# A nanobody against the Cyn operon transcriptional activator

Our target was the Cyn operon transcriptional activator from Pseudomonadota, possibly just one domain of it: MERLKRMSVFAKVVELGSFTAAARQLQMSVSSISQTVAKLEDDLQVKLLNRSTRSLGLTEAGKIYYQGCRRMLYEAPGGA

Our starting binder was a nanobody of 112 residues: EVQLVESGGGLVQAGGSLRLSCVASGIIIERNVMAWYRQPPGNERDWVATIVGSRLLYADSVKGRFTVSRDNAKNTLYLQMNSLEPEDTATYYCWDTLNNIWGQGTLVTVSS

Computed backbone of the complex, before any changes:
């Protein structure tokens, strides 16, 4: 999976606040979404998300990486 | 374009210290997830450290001996290496994880 595609999957999970909602919108399985995010975290050697069965949260690293992803994906001059 | 330039490598005796620098242009390192990796001669690149926001993470092999920091005004990432061992001999690279850009590397040789 290309890096930009992994970044897009991560950004969608953050935007929707749910692995399940992201899976539905991207027409991927929940396991594929989870594996894509896990691969991204492994490449970075840092956790981006807190994966609780109760709720989904961003780590400090996740917030910074998400804002970077938005800038790259949308090319917005103030999109942070 | 994004450019990362490492410096500060050299020959040092075991037990010694070096400070590496990585000067960045085309990105703001404070707004990024940055990492140090090293490649020992004839081996694959190994993770050394990650810095993101206030978080500092280190490989077990360097924990307590190496310290990563950054100077946001100079857009520069640092790696302070203390108590160096011959096993630390490697080319050290900084990595812009967002853009997937690597520097050219700086060679550190630790002699016994």
């Amino acid at each position: 999976m290309e890096r930009l595609k992994r970044m897009s999957v991560f950004a969608k999970v953050v935007e929707l606040g749910s692995f399940t909602a992201a899976a539905r919108q991207l027409q991927m399985s929940v396991s594929s979404i989870s594996q894509t995010v896990a691969k991204l975290e492994d490449d970075l050697q840092v956790k981006l998300l807190n994966r609780s069965t109760r709720s989904l949260g961003l780590t400090e690293a996740g917030k910074i990486y998400y804002q970077g992803c938005r800038r790259m994906l949308y090319e917005a001059p103030g999109g942070a | 374009e994004v450019q990362l330039v490492e410096s500060g490598g050299g020959l040092v005796q075991a037990g010694g210290s070096l400070r590496l620098s990585c000067v960045a242009s085309g990105i703001i390192i404070e707004r990024n997830v940055m990492a140090w990796y090293r490649q020992p001669p004839g081996n694959e690149r190994d993770w050394v450290a990650t810095i993101v926001g206030s978080r500092l993470l280190y490989a077990d092999s360097v924990k307590g001996r190496f310290t990563v920091s950054r100077d946001n005004a100079k857009n520069t990432l640092y790696l302070q290496m203390n108590s160096l061992e011959p096993e630390d001999t490697a080319t050290y690279y900084c990595w812009d994880t967002l853009n997937n850009i690597w520097g050219q590397g700086t060679l550190v040789t630790v002699s016994s």

The site was mostly helical. It took in the target's R3 and M7, a stretch from D43 to V46 that runs into a loop, and a helix face from E60 to M72. The nanobody met it with all three CDRs and a little framework. We number each chain sequentially, with no antibody scheme.

All the structures here are models, and every verdict on binding is a prediction drawn from them, with nothing measured. A script chose the mutations, and each variant was built on the best design so far, which we'll call the reference.

## CDR2 and the helix face

We began with G to L at position 53 of the binder. Against the reference, its predicted binding was far worse. G53, in CDR2, had only grazed the target's E60 and I64, and with leucine there was no reliable pose. Glycine permits backbone turns that other residues resist, so its value may lie in shaping the loop.

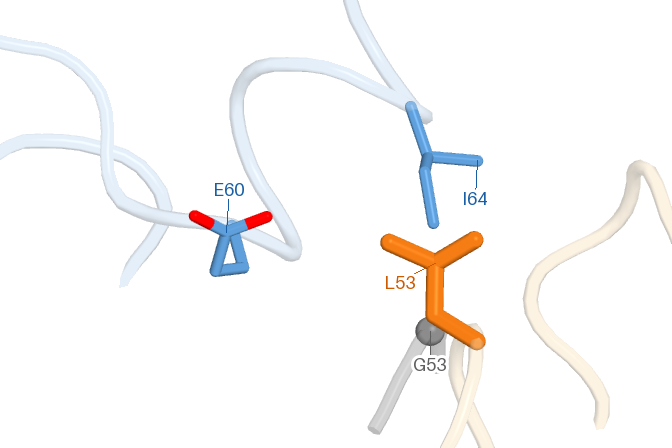
G to L at binder position 53 near target E60 and I64, with the old side chain gray, the new one orange and target residues blue. Throughout, dashed lines are the polar contacts of just the one model drawn; the text follows the consensus of the predictions, so the two can differ.

The next variant combined V to I at position 33 with L to K at position 98. Its predicted affinity sank far below the reference. V33 in CDR1 had rested on the target's Y65, and L98 in CDR3 on Y65, G68 and M72. The variant found no convincing placement. A charge on that greasy patch could be costly, but so could extra bulk at 33.

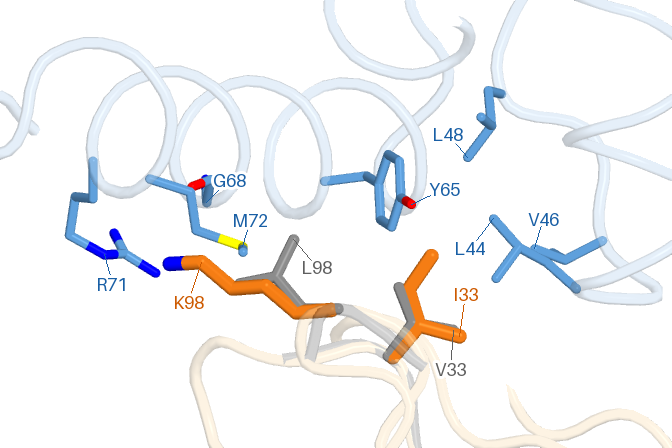
V to I at 33 and L to K at 98, laid onto the earlier pose, with target residues including Y65, G68 and M72.

For this binder, L to W at position 98 was predicted to hinder binding severely. No dependable pose replaced leucine's fit against the helix. Tryptophan is hydrophobic too, which suggests that shape mattered here as well as greasiness.

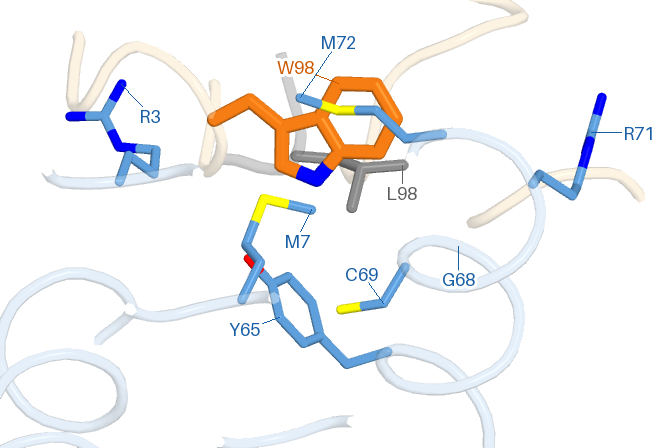
L to W at 98, with target residues including Y65, G68 and M72.

Introducing N to H at position 32 together with G to S at position 53 was expected to lower binding sharply. The binder's N32 had just brushed the target's I64, G53 was similarly peripheral, and the variant could not be placed with confidence. A second loss without G53 fitted the loop-shape idea, though histidine may have been responsible.

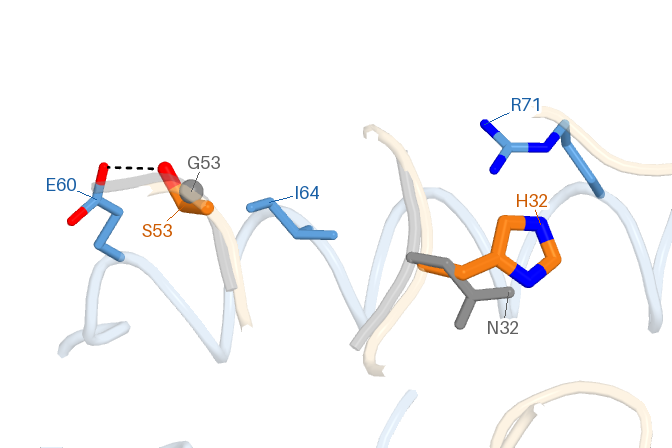
N to H at 32 and G to S at 53, near target E60, I64 and R71.

The predicted effect of T to G at position 50 was that binding got much weaker. T50, in CDR2, had hydrogen-bonded to the backbone of the target's L44. Glycine has no side chain to offer, and the pose became uncertain, so that bond may have been an anchor.

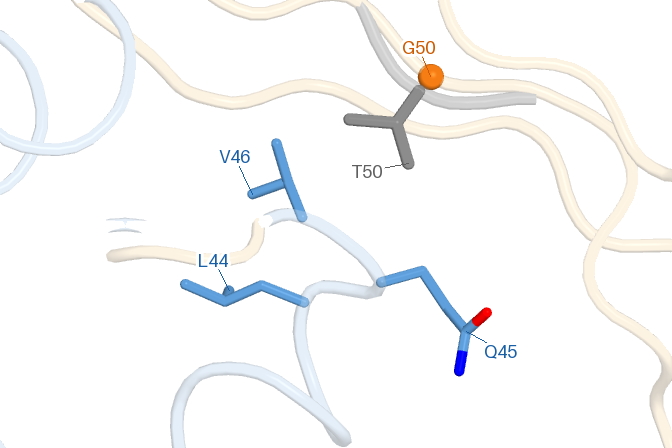
T to G at 50, laid onto the earlier pose, beside target L44, Q45 and V46.

## Contacts at V46, R71 and R3

The variant with L to W at position 57 was then compared with the reference, and its modelled binding was worse. Both side chains at this CDR2 position lay against the target's V46, so the contacts don't explain the loss. The large ring reached no new partner.

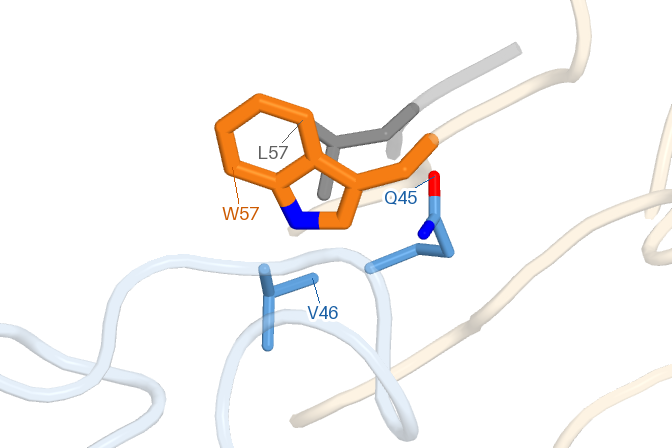
L to W at 57, beside target Q45 and V46.

With L to I at position 57, predicted affinity stayed about level with the reference. Isoleucine kept the contact with V46, as we might expect from a side chain of the same size and character. Leucine stayed.

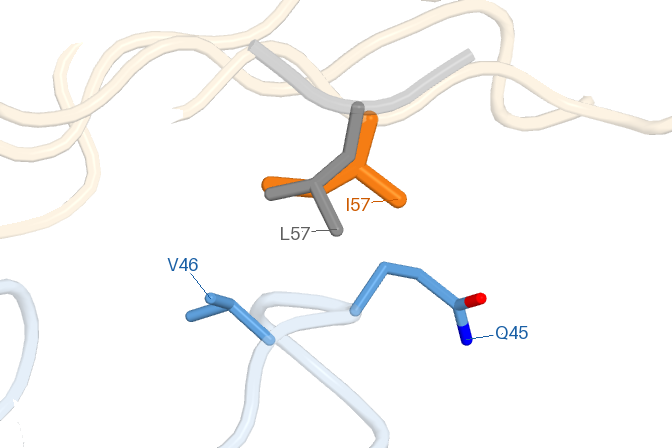
L to I at 57, beside target Q45 and V46.

R to Q at position 31 was roughly binding-neutral in the prediction. The binder's R31, in CDR1, had hydrogen-bonded through its backbone to the target's R71, bringing two positive charges close. Glutamine kept the bond and removed the like charge, so the repulsion apparently cost little. The reference kept arginine.

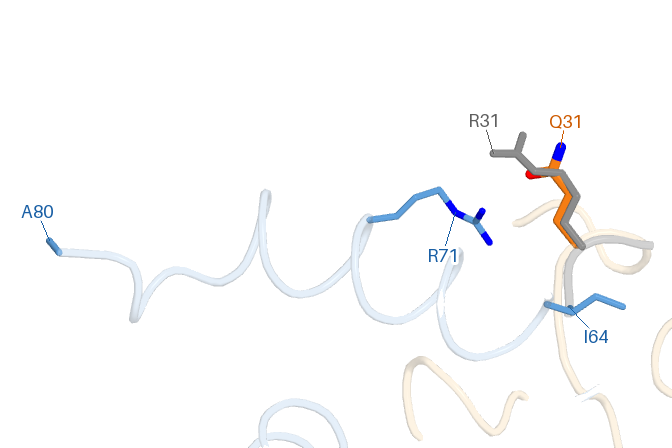
R to Q at 31, with target I64, R71 and A80.

Introducing W to V at position 95 was predicted to lower binding. W95, in CDR3, had leaned on the target's R3, and the valine variant had no trustworthy pose. An aromatic ring gives arginine a broad surface to lie against, which valine probably could not replace.

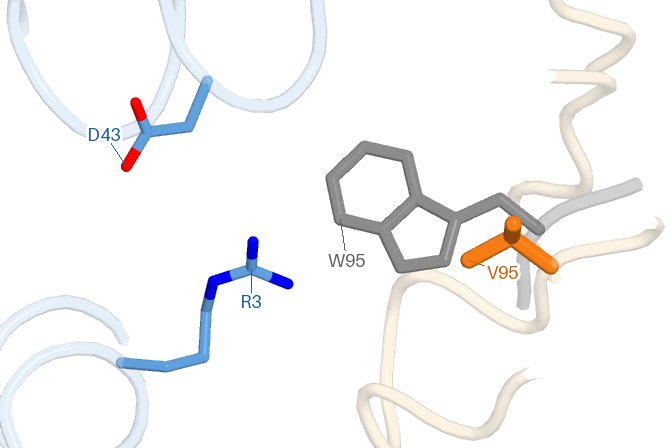
W to V at 95, near target R3 and D43.

## Around L44 and G68

Next came T to S at position 50 with S to R at position 54, and the computed effect was that binding got far weaker. T50 had bonded to the target's L44, and S54 to E60 through both backbone and side chain. The variant gave no clear pose. Serine keeps a hydroxyl and arginine complements glutamate in charge, so geometry may have been the trouble, though we can't say at which position.

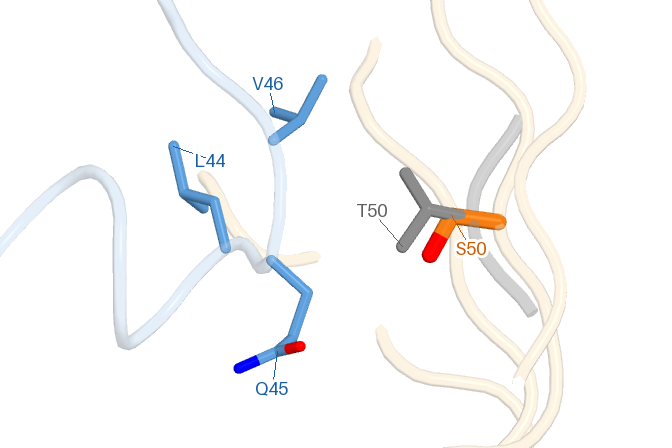
T to S at 50, laid onto the earlier pose, beside target L44, Q45 and V46.

A variant pairing L to A at position 57 with T to S at position 97 was assessed next, and its predicted binding was better. A57 gave up the target's V46 and only skimmed Q45. In CDR3, S97 kept threonine's backbone hydrogen bond to R3 but no longer pressed on L44, while the binder's V33 and W95 both gained contact with L44. Losing a methyl group may have let them close in, although this variant alone couldn't assign credit. It became the reference, with both mutations.

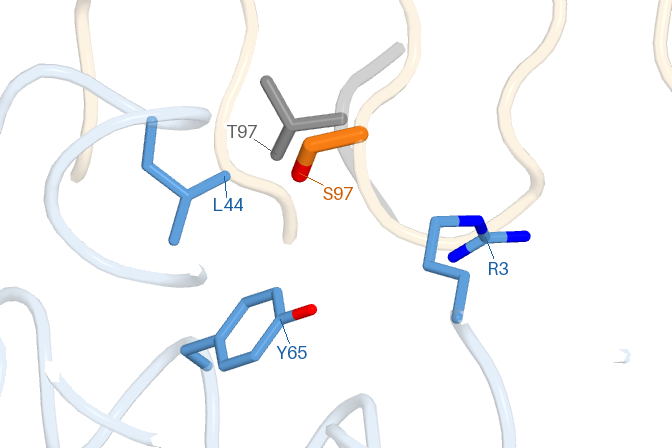
T to S at 97, with target R3, L44 and Y65.

With L to Y at position 98, computed affinity fell far below the new reference. Tyrosine still lay on the target's Y65 and G68 and added a hydrogen bond to the backbone of I64, but it lost M72. The new bond evidently did not make up for leucine's fit.

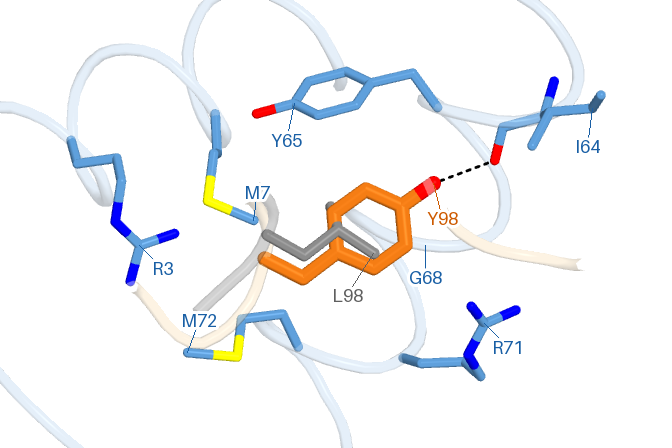
L to Y at 98, with target residues including I64, Y65, G68 and M72.

Tried again on this reference, L to W at position 98 was predicted to hinder binding badly. This time we had a pose. W98 touched the target's M7, G68 and M72 and made a backbone hydrogen bond to R3, but left Y65. Elsewhere, the binder's R31 lost its bond to R71, and N100 lost contact with R3. G68 leaves a shallow hollow on the helix, and the ring may have fitted there only by displacing neighboring contacts.

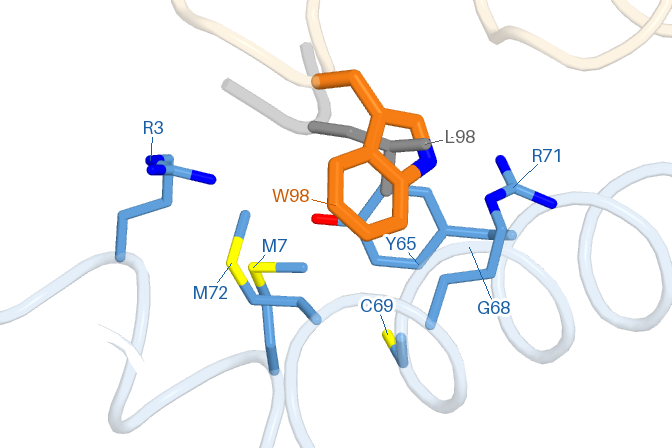
L to W at 98, with target residues including R3, M7, Y65, G68 and M72.

## E60 and the packing around L44

Introducing R to T at position 55 was expected to raise binding. Despite its complementary charge, R55 in CDR2 had hardly reached the target's E60, or V46. Threonine hydrogen-bonded to E60 through both backbone and side chain, alongside S54. A short hydroxyl side chain seemed better placed for that carboxylate than a long, flexible one. This variant became the reference.

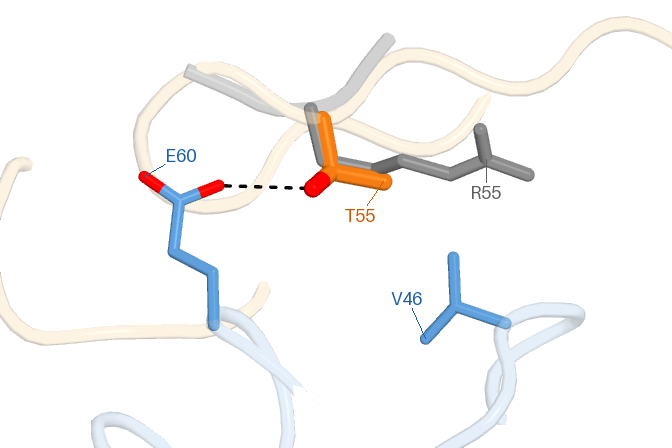
R to T at 55, near target V46 and E60.

With V to M at position 33 and S to R at position 54 together, binding was predicted to get much weaker. V33 had sat against the target's L44 and Y65, and S54 had held E60. With both lengthened, no credible pose emerged. Crowding could explain it, but neither position was ever changed alone.

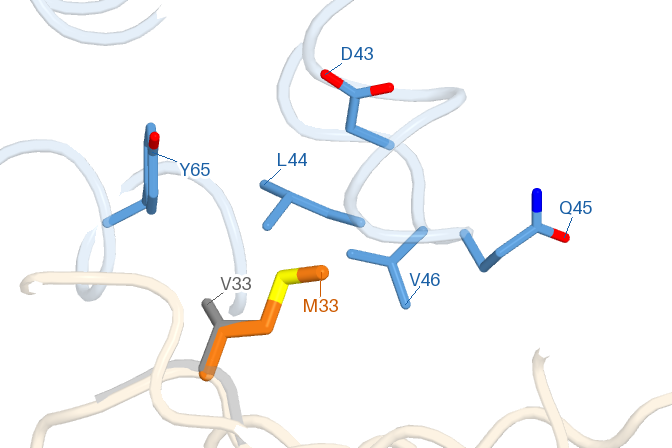
V to M at 33, laid onto the earlier pose, with target residues including L44 and Y65.

The variant with S to T at position 97 was compared with the reference, and its predicted binding was worse. Threonine kept the backbone bond to the target's R3 and regained L44, while V33 and W95 both lost L44, and W95 returned to R3. This reversal isolated position 97, supporting the idea that serine helped by leaving room for its neighbors.

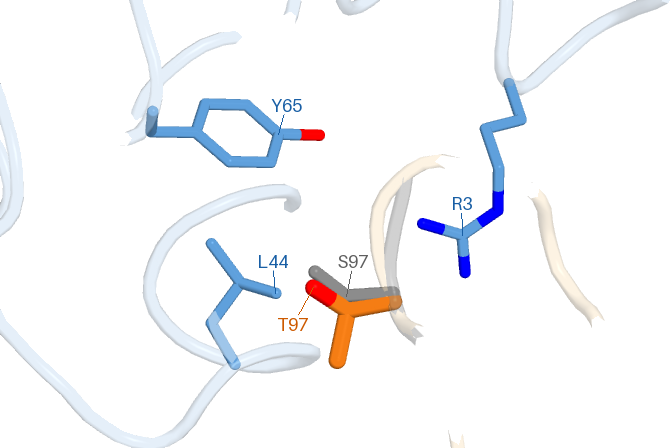
S to T at 97, with target R3, L44 and Y65.

With T to P at position 55, predicted affinity dropped far below the reference. Proline has neither a hydroxyl nor a backbone NH, and it made no lasting target contact. The binder's S54 lost its bonds to E60 too, suggesting that the loop had shifted. A new contact between binder L56 and target V46 did not compensate.

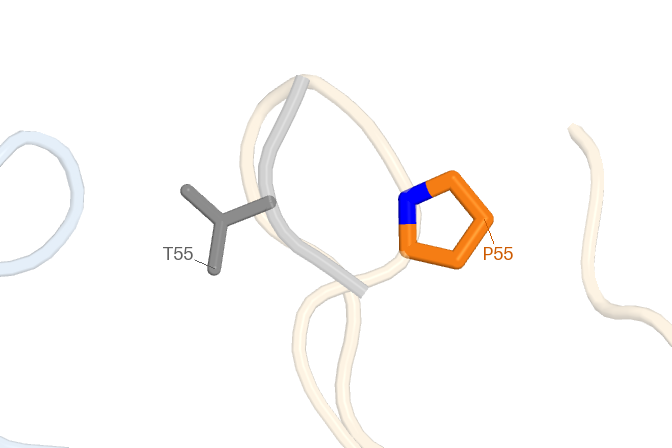
T to P at 55, with the old binder laid onto the new pose and no target residue close enough to draw.

## The interface as a whole

The best design carried R to T at position 55, L to A at position 57 and T to S at position 97. Its predicted binding was far better than the start's, with moderate confidence in the modelled interface.

Here is its sequence: EVQLVESGGGLVQAGGSLRLSCVASGIIIERNVMAWYRQPPGNERDWVATIVGSTLAYADSVKGRFTVSRDNAKNTLYLQMNSLEPEDTATYYCWDSLNNIWGQGTLVTVSS

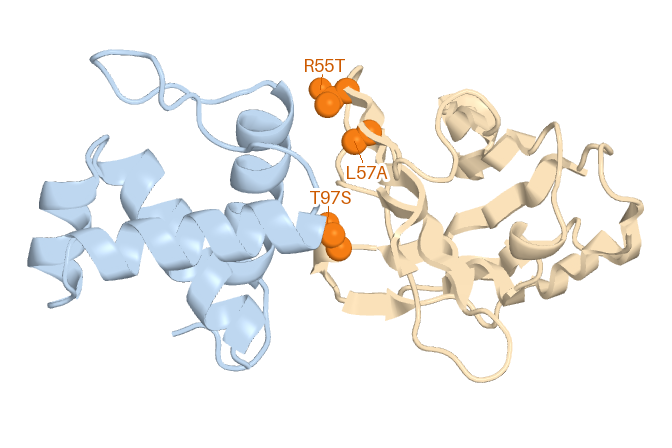
The whole final complex, with the target pale blue, the binder pale orange and side chains that differ from the start as orange spheres.

So what does this target want? At its E60, the predictions favored short hydrogen-bonding side chains, the binder's S54 and T55, next to glycine at 53. Around its L44, they favored hydrophobic packing from V33 and W95, a small serine at 97 to leave them room, and T50 bonded to the target's backbone. Over its Y65 and G68, leucine at 98 was preferred to everything else tried.

The final model also had the binder's V52 against A61 and I64, N100 against R3, framework W47 against Q45, and framework Y37 bonded to the backbone of D43, though none of these was varied. Position 31 bonded to R71 through its backbone and accepted arginine or glutamine. Position 57 tolerated isoleucine, and alanine was never tested alone.

The predictions argued against aromatic rings at 98, tryptophan at 57, proline at 55, and stripping down the side chains at 50 or 95. They also disfavored every variant that replaced G53 or enlarged 33 or 54, though most of those carried two mutations. Above all, they favored compact side chains that let their neighbors reach the target.